The target is a peptidyl-tRNA hydrolase from Daphnia, an enzyme that releases peptides from tRNA. Its site combines helices with a neighbouring loop, and the binder is a 125-residue nanobody.

Target sequence: MEWPCFNFAFGGFAFGFVVGFITPKLKSVIYNRVLVHLNQPTKMVVVVRNNLGMGKGKIASQCAHAAVECYKTGLKTDHKIVKIWLASGQPKVVVKVDTEEELLSIAAISTKKGLINCLIKDAGKTQLEPYTTTVLGIGPGKKQDIDLVTGHLKLL

Starting binder: QVQLVESGGGSVQAGGSLRLSCAASGYTLSTYGAGWFRQAPGKEREGVAALFIGGELAYYADSVKGRFTVSLDNAKNTVYLQMNSLKPEDTALYYCAAKVRPSNGGWEPDSMDYWGQGTQVTVSA

Predicted structure:
Amino acid sequence: MEWPCFNFAFGGFAFGFVVGFITPKLKSVIYNRVLVHLNQPTKMVVVVRNNLGMGKGKIASQCAHAAVECYKTGLKTDHKIVKIWLASGQPKVVVKVDTEEELLSIAAISTKKGLINCLIKDAGKTQLEPYTTTVLGIGPGKKQDIDLVTGHLKLL
Amino acid sequence: QVQLVESGGGSVQAGGSLRLSCAASGYTLSTYGAGWFRQAPGKEREGVAALFIGGELAYYADSVKGRFTVSLDNAKNTVYLQMNSLKPEDTALYYCAAKVRPSNGGWEPDSMDYWGQGTQVTVSA
């Protein structure tokens, strides 16, 4: 008689499956609420090199590229800060510098302070010219840390 | 409450040197920006030099590059302006200014949160 053993095993399996399935989802919901409730302001800043004469569409596409690359980098290096930033509405600010030297200085300082940052180069240039550095994405990160590095820069 | 107190102004002959000091209380100058403006008679207030990012990035107006050096002493919460090779056109009332929040307005008068009273620098020919 094989059926009595099956009945005992079935009851235990069904309970364990339901608890296992619900608990991870509930844990995720609670985790996200706690992250937002900690009131940890986050942001991303995109620094545009204003001396290139880029049209509005090019600026927009380069800033979008920076946001994607910073997001991808953040998922690999600081998944927690990315989740807070996403839950907070992905706040972004666009600022400008006048020279490549200033852009690269801000990138170097960002790296020294452990901030996620990505330099974006325009791949649409000719084969004979090096890629032009157009924008720098910084973050996602704690608003306070990013403001220290970028808070002096003018808005685009 | 934030207060900025300048000192070190005075009269000097062309080619001379002066060192201005700006001591702050009620705020740590190492945060969003601190530095110097000047206003000559009949002219608008202009940026001279500043430190950003806790002193890791410096700005200088083109007219003073190579002659002026801005620096920060964190222990004394004091920003300095070393002025070398002074010219008569450097004659102005010099103001210390600070940013205590990220305004994203650059080193411009309208973006400053606090101002000192000013210290006179006079350079005679």
């Amino acid at each position: 008689m094989e059926w009595p053993c099956f009945n005992f095993a079935f009851g235990g399996f069904a309970f364990g499956f339901v608890v296992g399935f619900i608990t991870p989802k509930l844990k995720s919901v609670i985790y996200n609420r706690v992250l937002v409730h900690l009131n940890q302001p986050t942001k991303m800043v995109v620094v545009v090199r204003n001396n290139l004469g880029m049209g509005k569409g090019k600026i927009a596409s380069q800033c979008a590229h920076a946001a994607v690359e910073c997001y991808k980098t953040g998922l690999k290096t600081d998944h927690k800060i990315v989740k807070i930033w996403l839950a907070s509405g992905q706040p972004k600010v666009v600022v400008k510098v006048d020279t490549e030297e200033e852009l690269l200085s801000i990138a170097a300082i960002s790296t020294k302070k452990g901030l996620i940052n990505c330099l974006i180069k325009d791949a649409g240039k000719t084969q004979l010219e090096p890629y032009t550095t157009t924008v720098l994405g910084i973050g996602p990160g704690k608003k306070q840390d990013i403001d220290l590095v970028t808070g002096h820069l003018k808005l685009l | 409450q934030v207060q900025l107190v300048e000192s070190g102004g005075g009269s000097v002959q062309a080619g001379g040197s002066l060192r201005l000091s700006c001591a702050a209380s009620g705020y740590t100058l190492s945060t969003y920006g601190a530095g110097w403006f000047r206003q000559a008679p009949g002219k608008e207030r202009e940026g001279v030099a500043a430190l950003f990012i806790g002193g890791e990035l410096a700005y200088y107006a083109d007219s003073v590059k190579g002659r002026f050096t801005v620096s920060l002493d964190n222990a004394k919460n004091t920003v300095y302006l070393q002025m070398n090779s002074l010219k008569p056109e450097d004659t102005a009332l010099y103001y210390c200014a600070a940013k205590v929040r990220p305004s994203n307005g650059g080193w411009e008068p309208d973006s400053m949160d606090y101002w000192g009273q000013g210290t006179q620098v006079t350079v005679s020919a």

All structures and binding outcomes here are computed, and none has been tested experimentally. Numbering runs sequentially along each chain, without an antibody scheme.

Initially, the binder's CDR1 touches target Asp147, CDR2 meets helical residues and target His152, and CDR3 follows the target from Thr150 to Leu155.

## Variant 1

Problem: Is S103T/E108D predicted to be a favourable change for binding?

Solution: Yes, favourable, and it becomes the running best. In CDR3, Thr103 grazes target Gly151 as serine did. The shorter Asp108 keeps the salt bridge to target Lys154 without packing against it, and binder Asn104 gains a hydrogen bond to the target's Gly151 backbone. Neither swap can be credited alone.

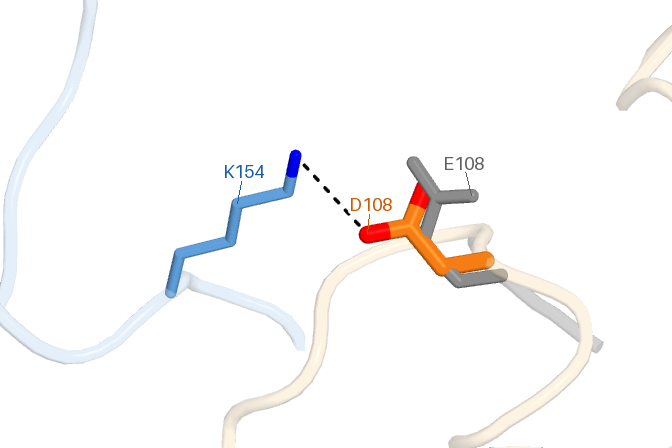
E108D beside target Lys154, with the old side chain gray, the new one orange and the target blue. Here and below, any dashes link polar atoms that lie close in one sampled model; a bond that most other predictions lack is treated as absent in the text.

## Variant 2

Problem: For predicted binding, is E56W/T103N/N104T an upgrade or a downgrade?

Solution: A large downgrade, with no reliable pose. Tryptophan cannot replace the salt bridges from CDR2 Glu56 to target Lys112 and Lys113, and threonine may miss the target backbone that binder Asn104 reached. The cause is not isolated.

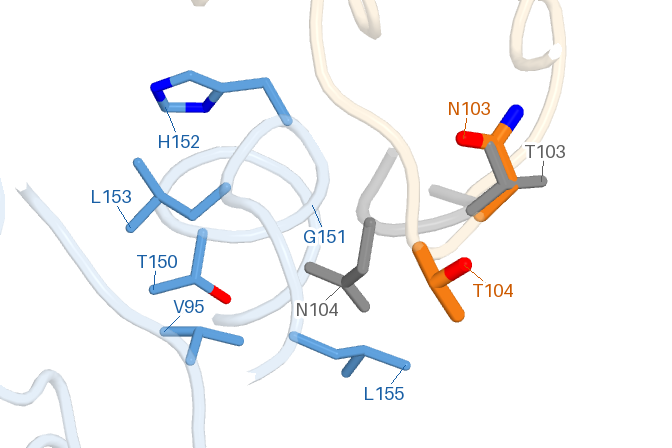
N104T and T103N laid onto the earlier pose, near target Thr150, Gly151 and Leu153.

## Variant 3

Problem: Does K99R/R101S/N104H sacrifice predicted binding strength?

Solution: No, strength improves, and these CDR3 swaps join the running best. His104 keeps hydrogen bonds to the backbone of target Thr150 and Leu153, while adding packing against target Val95 and Leu153. Binder Thr103 gains a backbone bond to target Gly151. Arg99 only brushes the target, and position 101 still lacks steady contact. A polar ring may suit position 104, though the swaps are not separated.

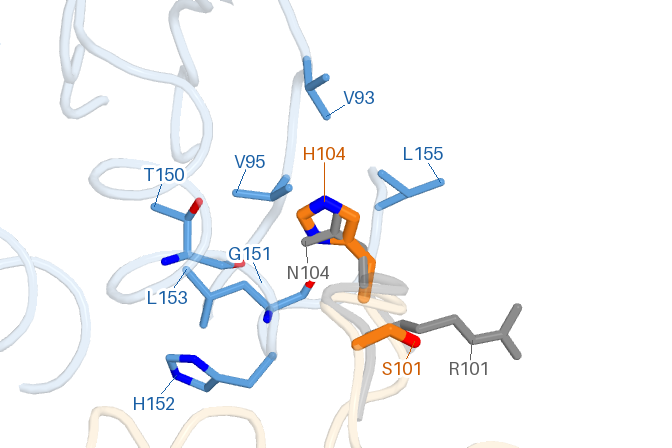
N104H and R101S, with target Val95, Thr150, Gly151 and Leu153.

## Variant 4

Problem: Could you say whether F52L/I53W/H104S favours modelled binding?

Solution: No, it is strongly unfavourable, and the binder cannot be placed confidently. In CDR2, Phe52 rested against target His152 and Ile53 against a hydrophobic patch. Both change size while binder position 104 loses its ring, so any of these could disturb the fit.

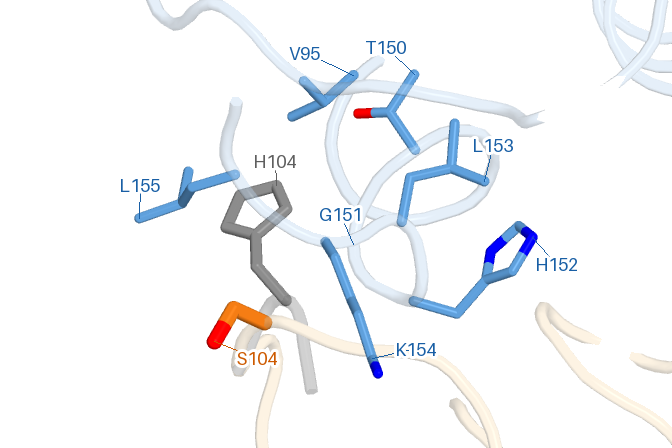
H104S laid onto the earlier pose, near target Thr150, Leu153 and Leu155.

## Variant 5

Problem: Is Y32K a predicted upgrade or downgrade?

Solution: A steep downgrade, leaving the pose uncertain. CDR1 Tyr32 packed against target Asp147. Lysine offers a complementary charge, but the aromatic surface seems to matter more.

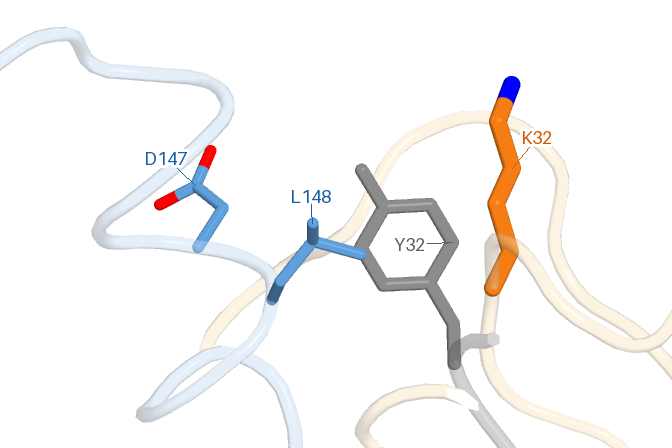
Y32K beside target Asp147 and Leu148.

## Variant 6

Problem: Does P102G/H104N/D108E sacrifice computed strength?

Solution: Yes, heavily, and no dependable pose emerges. Binder Pro102 lay against target Asp147 and Gly151, and glycine removes its ring. The other swaps restore starting residues facing the target loop. A looser CDR3 is one possible explanation.

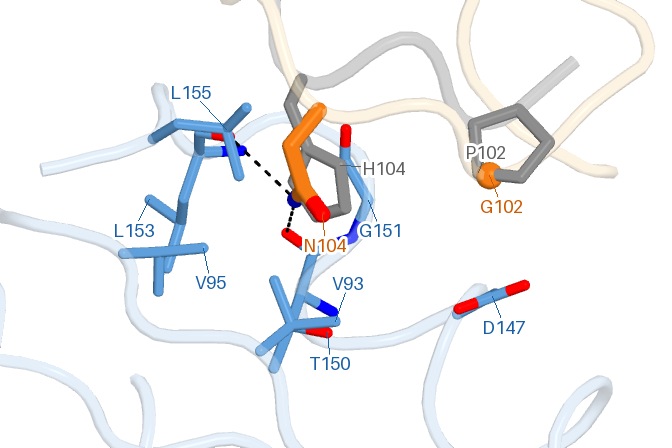
H104N and P102G, with target Asp147, Gly151 and Leu153.

## Variant 7

Problem: Is R99Y expected to be favourable for binding?

Solution: No, highly unfavourable. Binder Arg99 grazed target His152, and tyrosine only skims it and target Gly151. Despite gains elsewhere, binder Leu57 loses its packing against target Ile109, and binder Thr103 its backbone bond to target Gly151. The harm may therefore be indirect.

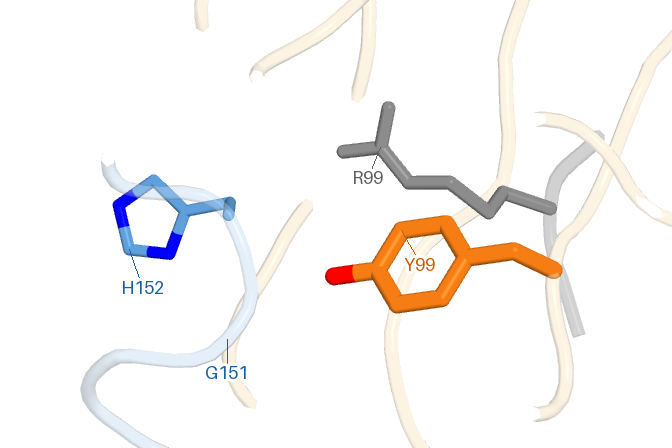
R99Y near target Gly151 and His152.

## Variant 8

Problem: For modelled binding, is H104N/G105L an upgrade or a downgrade?

Solution: A major downgrade, without a trustworthy pose. Asparagine gives up the ring of binder His104, while leucine adds bulk where binder Gly105 skimmed target Gly151, His152 and Lys154. Crowding is plausible but not isolated.

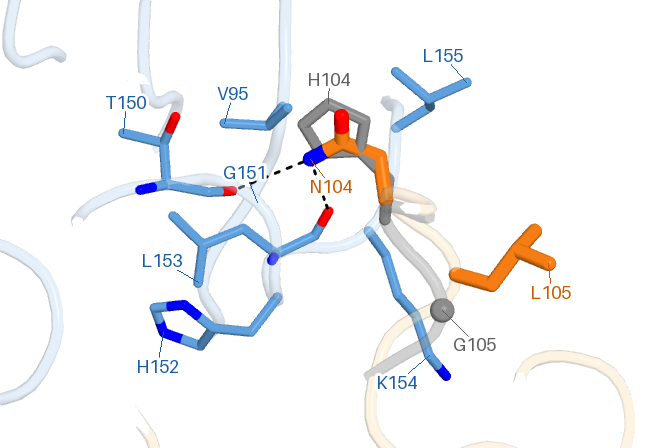
H104N and G105L along target Thr150 to Leu155.

## Variant 9

Problem: Does P102G/T103S cost predicted strength?

Solution: Yes, a great deal. Binder Gly102 only brushes target Asp147 and Gly151, where proline packed, and Ser103 lacks threonine's backbone bond to Gly151. Both swaps add flexibility, which may unsettle CDR3.

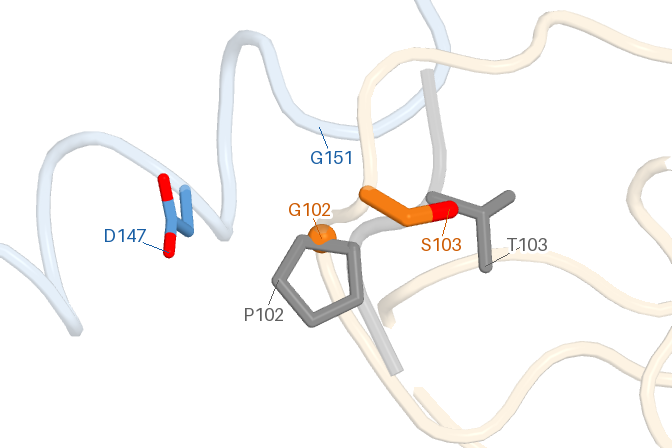
P102G and T103S beside target Asp147 and Gly151.

## Variant 10

Problem: Would you expect L57F to favour binding?

Solution: No, the prediction is very unfavourable and the placement unreliable. CDR2 Leu57 sat against target Ile109 and His152. Phenylalanine is also hydrophobic, so its larger, flatter shape is the likely difficulty.

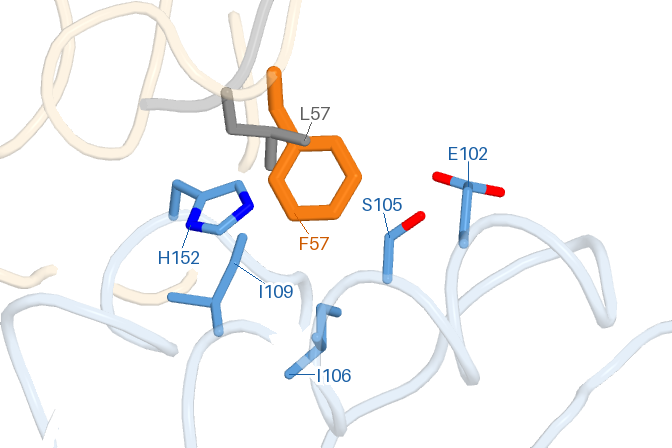
L57F near target Ile106, Ile109 and His152.

## Variant 11

Problem: Is I53W alone a computed upgrade or downgrade?

Solution: A severe downgrade, with no convincing pose. Binder Ile53 nestled among target Ile109, Leu148, Val149 and His152, where tryptophan is probably too bulky. This swap could suffice to explain variant 4, without clearing its companions.

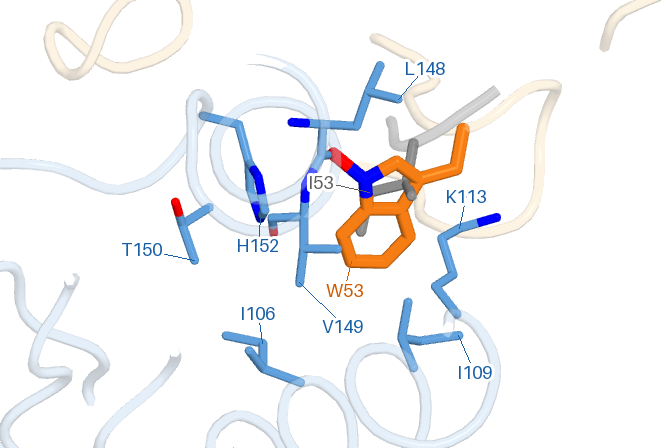
I53W among target Ile109, Leu148, Val149 and His152.

## Variant 12

Problem: Does T103N sacrifice modelled strength?

Solution: No, strength improves, and Asn103 enters the running best. It keeps threonine's backbone bond to target Gly151, so the contacts do not explain the gain. The same swap appeared in variant 2, a reminder that a combination can hide a useful change.

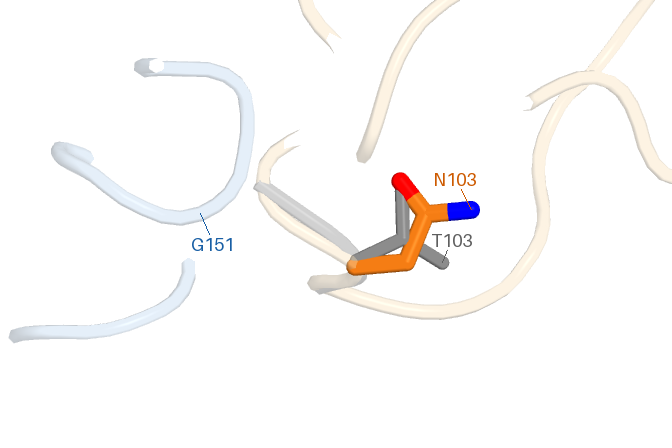
T103N beside target Gly151.

## Variant 13

Problem: Is H104F/D108E a favourable change in predicted binding?

Solution: No, markedly unfavourable. Binder Phe104 packs against target Val93 and Val95 but cannot make histidine's hydrogen bonds to the backbone of target Thr150 and Leu153. Glu108 keeps the salt bridge, while binder Tyr32 loses its packing with target Asp147. The missing hydrogen bonds are a likely cause, though Glu108 may contribute.

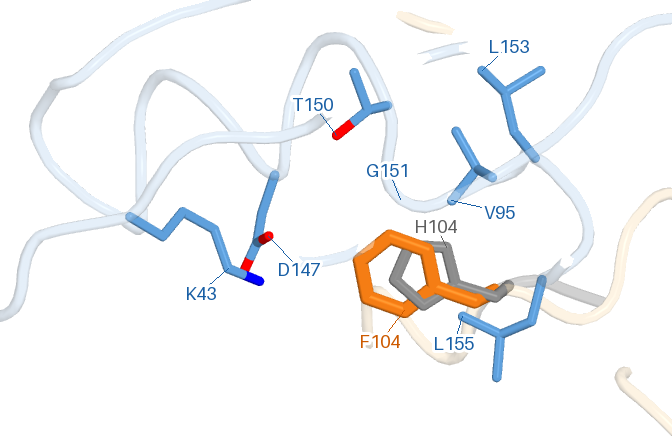
H104F with target Val95, Thr150, Leu153 and Leu155.

## Variant 14

Problem: For computed binding, is G105S an upgrade or a downgrade?

Solution: A large downgrade. Serine touches the target loop as lightly as glycine did, but binder Asp108 loses its salt bridge to target Lys154, and binder His104 trades packing against target Leu153 for Val95. Even a small side chain may reshape this part of CDR3.

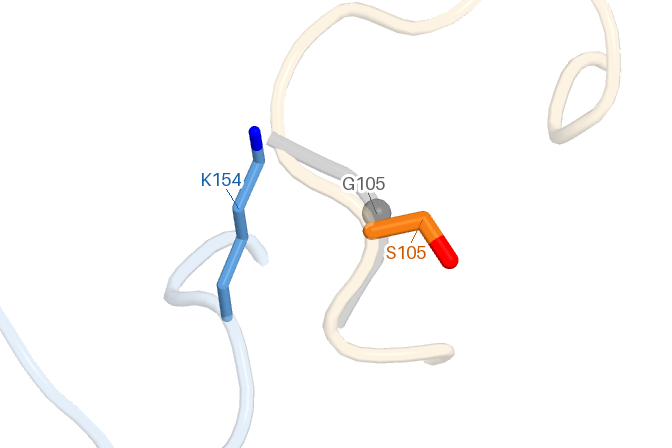
G105S near target Lys154.

## Variant 15

Problem: Does A34S/P102G/W107F give up predicted strength?

Solution: Yes, substantially. Binder positions 34 in CDR1 and 107 in CDR3 lack steady target contact before and after, though they might support the loops. Gly102 again loses proline's packing against target Asp147 and Gly151.

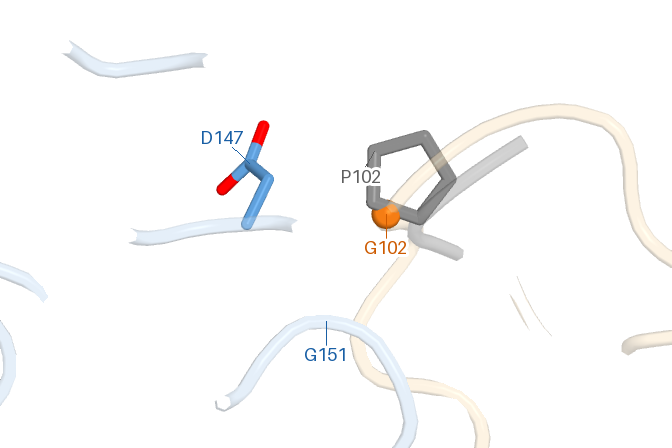
P102G with target Asp147 and Gly151.

## Variant 16

Problem: Is P102G by itself predicted to favour binding?

Solution: No, it is strongly unfavourable. Packing against target Asp147 and Gly151 fades, and binder His104 gains other contacts but stops packing against target Leu153. Proline probably supplies both surface and stiffness, consistent with the poor showing of every variant that replaces it.

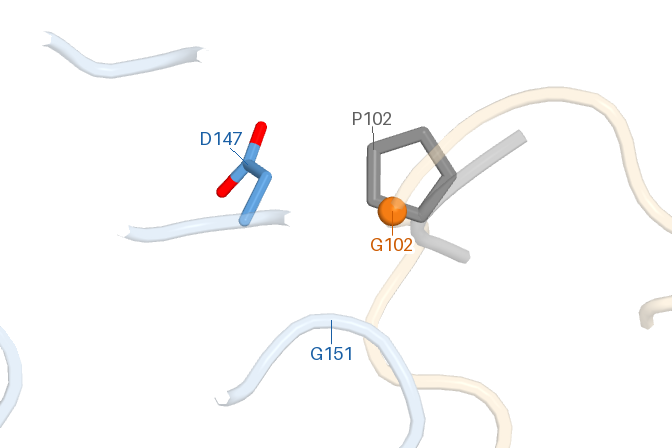
P102G beside target Asp147 and Gly151.

## What this target wants

Variant 12 is the overall best. It carries K99R/R101S/S103N/N104H/E108D and is predicted to bind far better than the start, with a confidently modelled interface.

Final binder: QVQLVESGGGSVQAGGSLRLSCAASGYTLSTYGAGWFRQAPGKEREGVAALFIGGELAYYADSVKGRFTVSLDNAKNTVYLQMNSLKPEDTALYYCAARVSPNHGGWDPDSMDYWGQGTQVTVSA

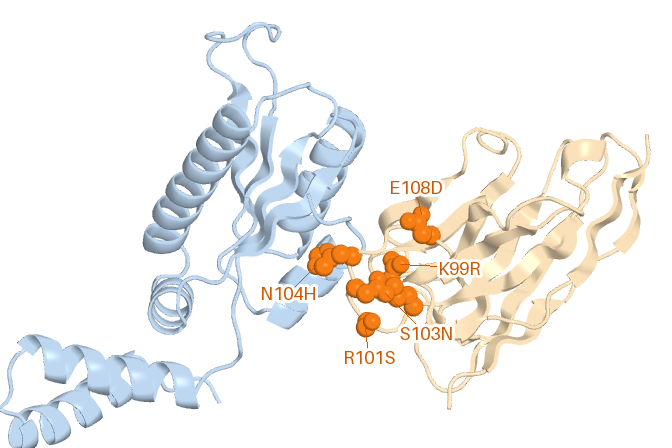
The final complex, with the target pale blue, the binder pale orange and side chains changed from the start as orange spheres.

The predictions favour a CDR3 that hydrogen bonds along the target's backbone from Thr150 to Leu153, through binder Asn103, His104 and Gly106. They favour rigid proline at 102, a ring that can hydrogen bond at 104, and glycine at 105. Binder Asp108 supplies an acid for target Lys154, although neither it nor His104 is tested alone.

Around this core, the favoured binder keeps aromatic Tyr32 against target Asp147, and Phe52 and Arg99 against target His152. Aliphatic Ile53 and Leu57 cover the hydrophobic helical surface, and acidic Glu56 pairs with target Lys112 and Lys113.

The predictions argue against bulky aromatics at binder positions 53, 57 and 99, lysine at 32, glycine at 102 and a side chain at 105. More tentatively, they discourage trading the hydrogen bonds at 104 for hydrophobic packing.